# Minibinder design against ribonuclease P protein component 2

The target was ribonuclease P protein component 2 from a DPANN group archaeon, a subunit of the enzyme that trims precursor tRNAs. The site spanned a helical face and adjoining strands, mixing charged side chains with nonpolar patches.

Target sequence: MKIKPMLPSLKEKKRYISFEIVSKEKFSADETAEAVNSSVLELLGTLETGKAGILFLKDKFQNNAGVVKTGHRYVDKVRTALALIKNIDNRDVVFRTRIVSGTLKKAINKFNEIKRTER

The starting binder had 65 residues and met the site mainly through helices 1 and 3 and its N-terminal loop.

Starting sequence: DDDEEPTEEDVPVFQEGIDEFQEKIKNSPELAGKLKSAGGRREVAEMMLAFMREKRRRHRRARRQ

Structure prediction before any mutation:
Amino acid sequence: MKIKPMLPSLKEKKRYISFEIVSKEKFSADETAEAVNSSVLELLGTLETGKAGILFLKDKFQNNAGVVKTGHRYVDKVRTALALIKNIDNRDVVFRTRIVSGTLKKAINKFNEIKRTER
Amino acid sequence: DDDEEPTEEDVPVFQEGIDEFQEKIKNSPELAGKLKSAGGRREVAEMMLAFMREKRRRHRRARRQ
Repeated sequence: MKIKPMLPSLKEKKRYISFEIVSKEKFSADETAEAVNSSVLELLGTLETGKAGILFLKDKFQNNAGVVKTGHRYVDKVRTALALIKNIDNRDVVFRTRIVSGTLKKAINKFNEIKRTER
Repeated sequence: DDDEEPTEEDVPVFQEGIDEFQEKIKNSPELAGKLKSAGGRREVAEMMLAFMREKRRRHRRARRQ
């Protein structure tokens, strides 16, 4: 029996990393994507970057906040790559992760505030 | 090196580890110097990753107690 794609799809789960850029300046989606992709490529190399399936979601980037999609096994490495980005076009930045989620909806919903509920 | 998927509670712990390691880099001329080359940046990234994964493991153990 051939293994159906369903089993491989469970093995190839994707995650959405919601991040923000702490800086005095606002950045475009294009320059941010370039910086993110370059840092990931530098740290993982061509082969591992391809396996991670990194996708910067430009249409979700605004107000220095955005989302990166990656294979679940690479979340920690991608977050590390983001943390080591020190500038974009010689302008100082700090990347911080807000949430990591299995769905885009949750990642986007956490752009604003985290509500605390006693339960 | 276990790579269990992060939970919602793990994300802040991992970020704390990042912040702590960034302070180590700031206070270490050796580590800061490594960031000037691609090879050095990869080395620092591996150190940071290991540090944050250990911090996450310790936090998870504290929660399970």

All structures and binding outcomes here were predicted by computer, not measured.

## 1. L35F and R41Q

Binder L35, in helix 2, grazed target L84 and K86. R41, in helix 3, formed a salt bridge with target E42 and a hydrogen bond to the L84 backbone. Predicted affinity fell relative to the start. F35 rested more fully against L84 and K86, but Q41 only brushed E42. The shorter, neutral side chain probably gave up more than the ring gained.

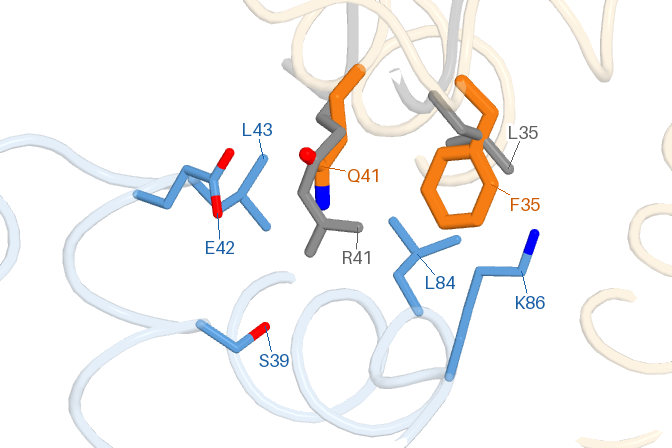
R41Q and L35F near target E42, L84 and K86, with old side chains gray, new ones orange and target residues blue. The close-ups each come from a single predicted structure, whose polar contacts are dashed; the text follows the consensus of the predictions, so the two can differ.

## 2. D3N and Q22L

Binder D3, in the N-terminal loop, had no lasting target contact. Q22, in helix 1, hydrogen-bonded to target K86 and the A83 backbone. Computed binding went up, and this variant became the working design. N3 remained free, while L22 only skimmed A83 and K86, so the contacts did not explain the gain. Leucine's helix preference or the removal of a negative charge may have helped.

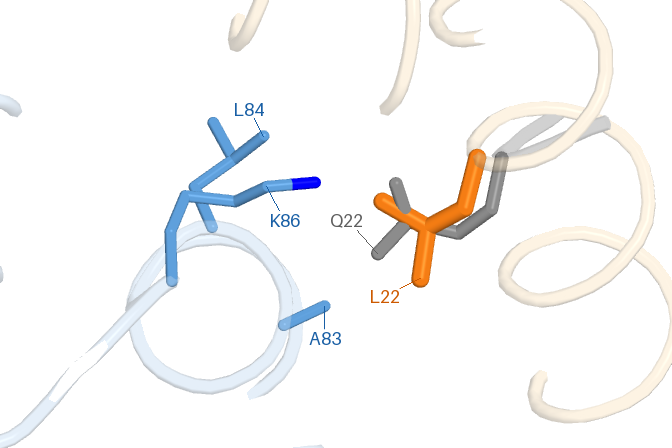
Q22L beside target A83, L84 and K86.

## 3. E5P and S37T

Binder E5, in the N-terminal loop, paired with target R15 and lay against H72. S37, in another loop, made no regular contact. Predicted affinity rose, and both mutations joined the working design. P5 lost the salt bridge but nestled against R15 and H72, while T37 stayed off the target. Proline restricts the backbone and may have steadied the loop, though its effect was not isolated.

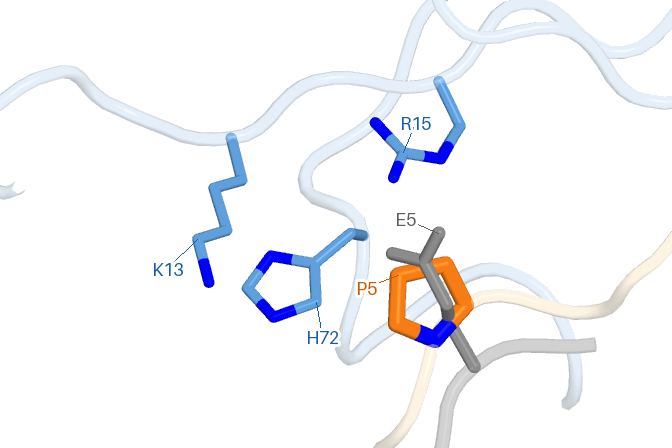
E5P with target K13, R15 and H72.

## 4. E8D and R63K

Binder E8, in helix 1, formed a salt bridge with target K106, whereas R63, late in helix 3, lay outside the interface. Computed binding dropped sharply. The shorter D8 paired with target K110 instead, and K63 found no partner. With one salt bridge traded for another, the contacts did not account for so large a loss.

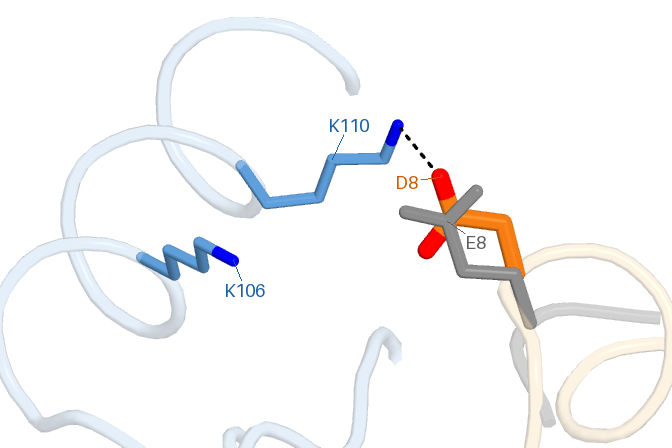
E8D near target K106 and K110.

## 5. E8D and E46A

The same shortening of binder E8, the partner of target K106, was combined with a mutation at E46, a helix 3 residue without consistent contacts. Predicted affinity was essentially unchanged, and the working design was kept. Neither new residue engaged the target. The K106 bridge thus looked dispensable, unless A46 compensated, and E8D alone was an unlikely explanation for variant 4.

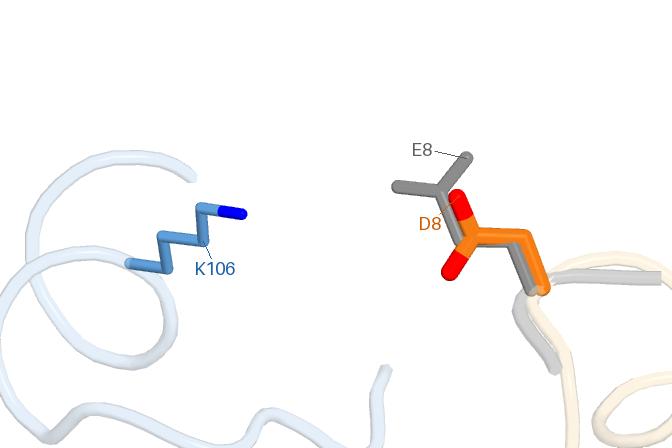
E8D beside target K106.

## 6. L22Y and R41W

Binder L22 lightly touched target A83 and K86. R41 now hydrogen-bonded to target S39 as well as holding E42 and the L84 backbone. This pair was expected to reduce affinity greatly. Y22 leaned on K86, and W41 covered E42, L43 and L84 without arginine's polar bonds. Binder A38 and A45 also lost their contacts, suggesting that the bulky indole disturbed the seating of helix 3.

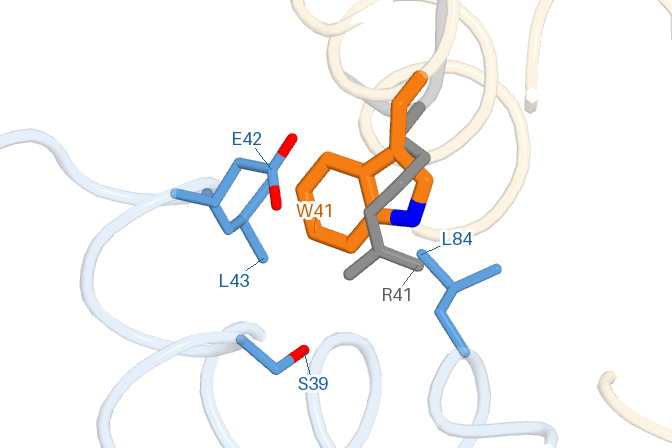
R41W among target S39, E42, L43 and L84.

## 7. L22V and R42L

Both binder residues were marginal contacts, L22 with target A83 and K86, and R42 with target E42 and L43. Computed binding went down steeply. V22 no longer reached the target, L42 settled against L43, and binder A38 left E42. Valine's weaker helix preference, or the loss of a positive charge near the acidic E42, could have been responsible.

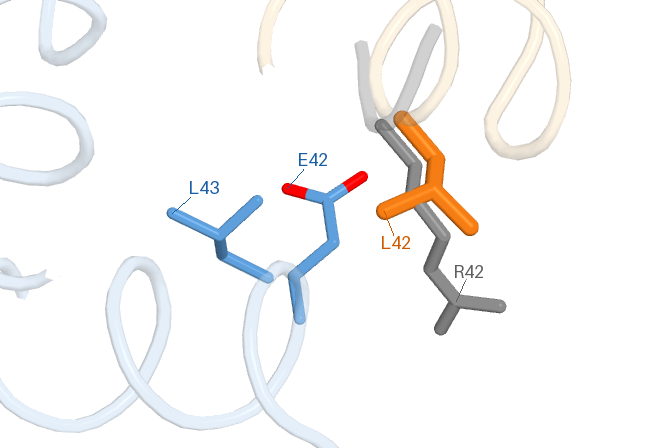
R42L next to target E42 and L43.

## 8. N3F and A45M

Binder N3 skirted target H72 and R73 in the working design, and A45, in helix 3, sat against target L43. Predicted affinity fell a long way. F3 just reached R73, while M45 touched both L43 and L84. However, binder P5, P6 and A38 lost contact with R15, V100 and E42, respectively. The larger residues may have displaced their neighbours.

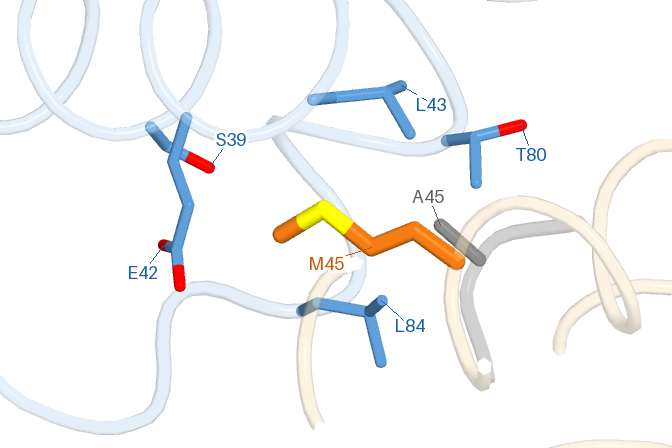
A45M near target L43, T80 and L84.

## 9. V11W and I18Y

In helix 1, binder V11 lay against target V100 and made a backbone hydrogen bond to R79, while I18 covered target A83. The result was a large drop in computed binding. W11 met V100 and S101 but lost the R79 bond. Y18 spread across R79, A83, R96 and T97 and hydrogen-bonded to the F95 and T97 backbones. Other contacts were reshuffled, with binder F14 leaving R79, so the rings probably altered the fit of helix 1.

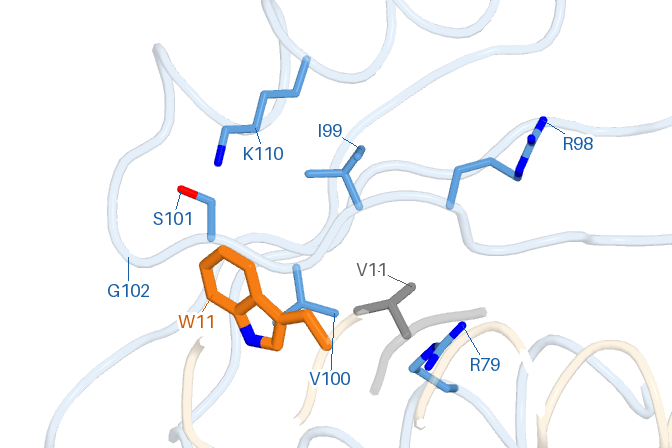
V11W near target R79, V100 and S101.

## 10. V11I and A45I

Binder V11, at target R79 and V100, and A45, at target L43, both became isoleucine. Predicted affinity fell markedly. The model could not place this binder reliably, so no new contacts could be read. Enlarging a contact residue on each interface helix may have caused crowding.

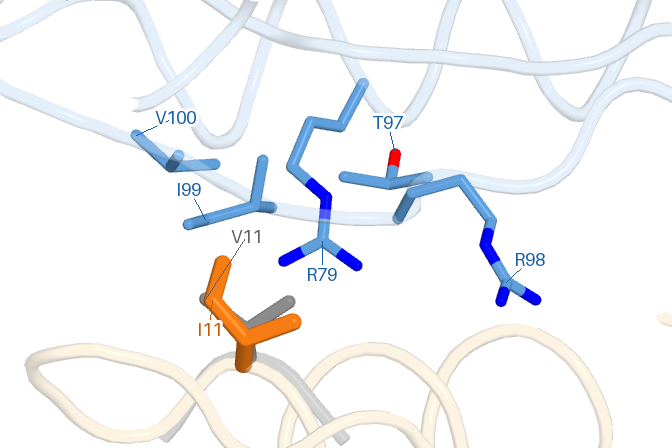
V11I with target R79, I99 and V100.

## 11. L22Y and M48L

Binder L22 sat at the fringe of target A83 and K86, and M48, in helix 3, lay across target T80 and L84. Computed binding went down substantially. Y22 touched A83 and V94 and hydrogen-bonded to the A83 backbone, while L48 kept methionine's partners. Elsewhere, binder P6 and A38 lost contacts and R53 lay less closely against D76. Branched leucine may have fitted less well than flexible methionine, but Y22 also appeared in the large loss of variant 6.

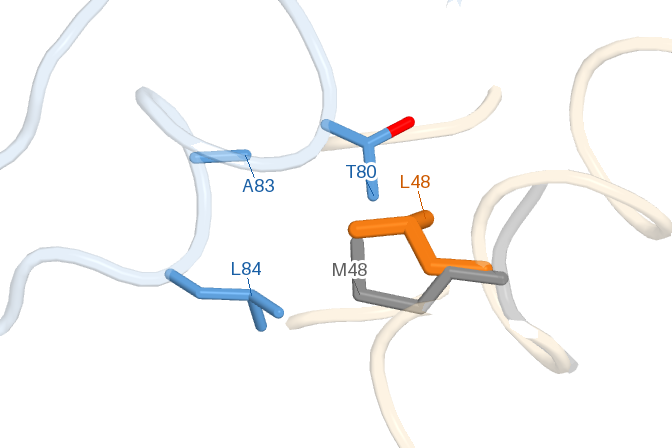
M48L against target T80, A83 and L84.

## 12. V11I and R42L

Binder V11 contacted target R79 and V100, while R42 brushed target E42 and L43. Together, these mutations were expected to reduce affinity considerably. I11 kept its backbone bond and added T97 and R98, and L42 again rested on L43. Binder P5 left H72, and A38 left E42. Each mutation had now featured in two large losses, which made both suspect without isolating either.

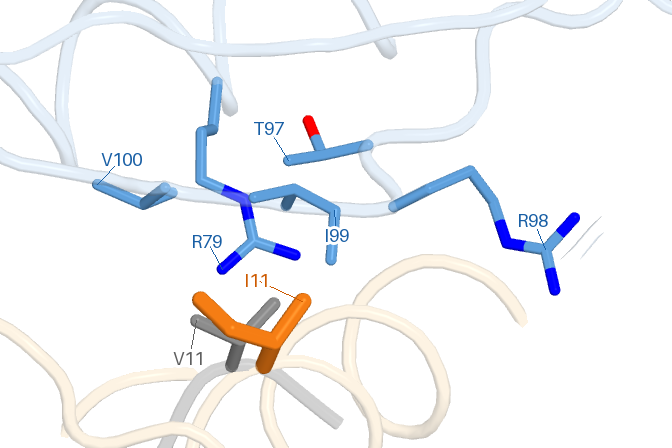
V11I beside target R79, T97, R98 and V100.

## 13. R53K and R56H

Binder R53 and R56, about a turn apart in helix 3, both formed salt bridges with target D76. Predicted affinity plunged. Neither K53 nor H56 maintained a target contact. Lysine kept the charge but lacked arginine's broad hydrogen-bonding group, and histidine is shorter and mostly neutral. Losing both bridges was the likely cause.

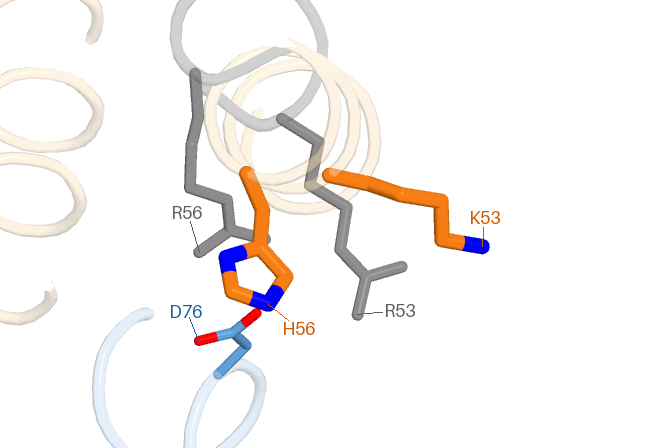
R53K and R56H around target D76.

## 14. F14W and L49V

Binder F14, in helix 1, rested against target D76 and R79, and L49, in helix 3, against D76 and K77. Computed binding was much lower. W14 kept the same partners, whereas V49 retained K77 and exchanged D76 for T80. A larger ring beside a shorter, helix-disfavouring residue may have spoiled the fit around D76.

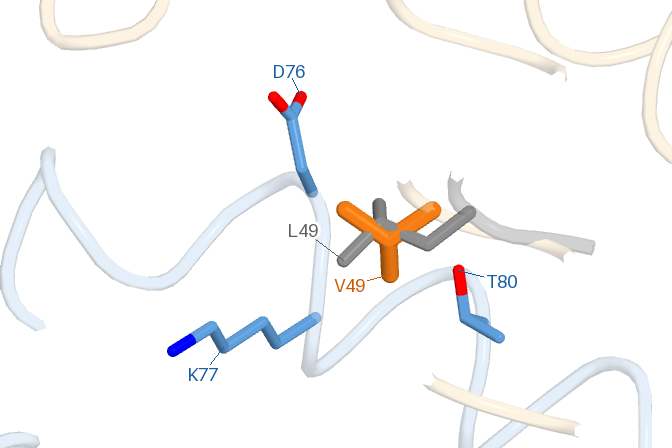
L49V near target D76, K77 and T80.

## 15. E8Y and R56H

Two binder residues in salt bridges were mutated: E8, paired with target K106, and R56, paired with target D76. Predicted affinity fell heavily. The binder shifted, with Y8 against V100, H56 detached, and P5 and P6 losing contacts. Since variant 5 had tolerated losing the K106 bridge, tyrosine's bulk or the missing D76 bridge seemed the likelier cause.

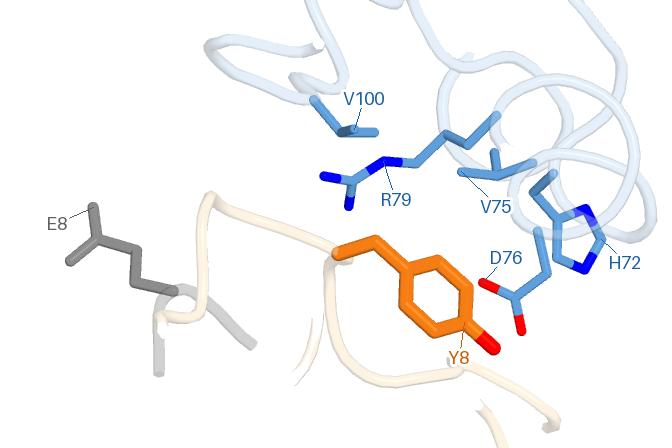
E8Y near target R79 and V100, with the old binder laid onto the new pose.

## 16. R41M and R42K

Binder R41 bonded to target S39, E42 and the L84 backbone, while R42 made only glancing contact with E42 and L43. Computed binding went down. M41 merely grazed E42 and L84, and K42 just reached L43. Methionine offered length without charge or hydrogen-bond donors, so the loss of R41's polar network was again a plausible reason.

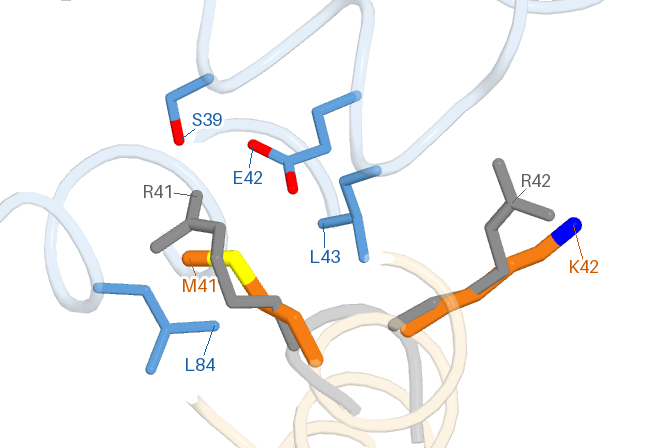
R41M and R42K near target S39, E42, L43 and L84.

## The final design

Variant 3 was the best overall, carrying D3N, E5P, Q22L and S37T. Its predicted affinity was far above that of the start, and its interface was modelled with confidence.

Final sequence: DDNEPPTEEDVPVFQEGIDEFLEKIKNSPELAGKLKTAGGRREVAEMMLAFMREKRRRHRRARRQ

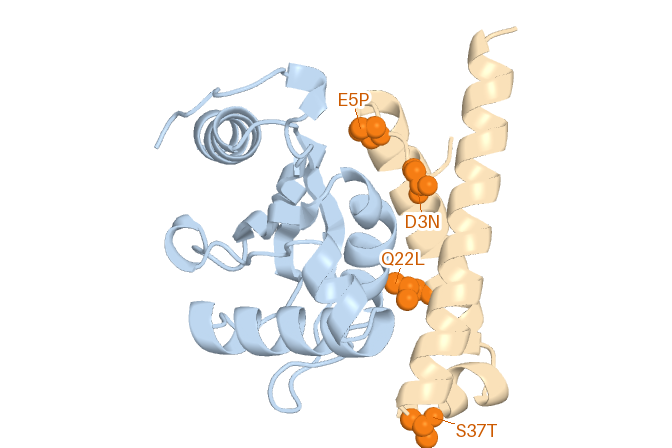
The final complex, with the target pale blue, the binder pale orange and side chains that differ from the start as orange spheres.

## What the target wanted

Mutations always came in pairs, so preferences at single positions remained inferences. The predictions favored binder arginines facing the target's acidic residues: R41 at E42, with hydrogen bonds to S39 and L84, and R53 and R56 at D76. Every variant that replaced one of them lost predicted affinity, as did those that changed the neighbouring R42.

Between these anchors, the predictions favored keeping the existing nonpolar shapes: a small V11 at target V100, F14 and L49 around D76, I18 at A83, a small A45 at L43, and M48 and M52 over T80. Binder Q15 and D19 supplied polar contacts to target T97 and R96 but were never varied. At the edges, proline suited position 5 and leucine position 22, while the E8 salt bridge appeared optional.

The predictions argued against removing the arginines or enlarging residues at positions 11, 14, 18 and 45. Bigger side chains often touched more of the target, yet their variants lost contacts elsewhere and computed binding went down.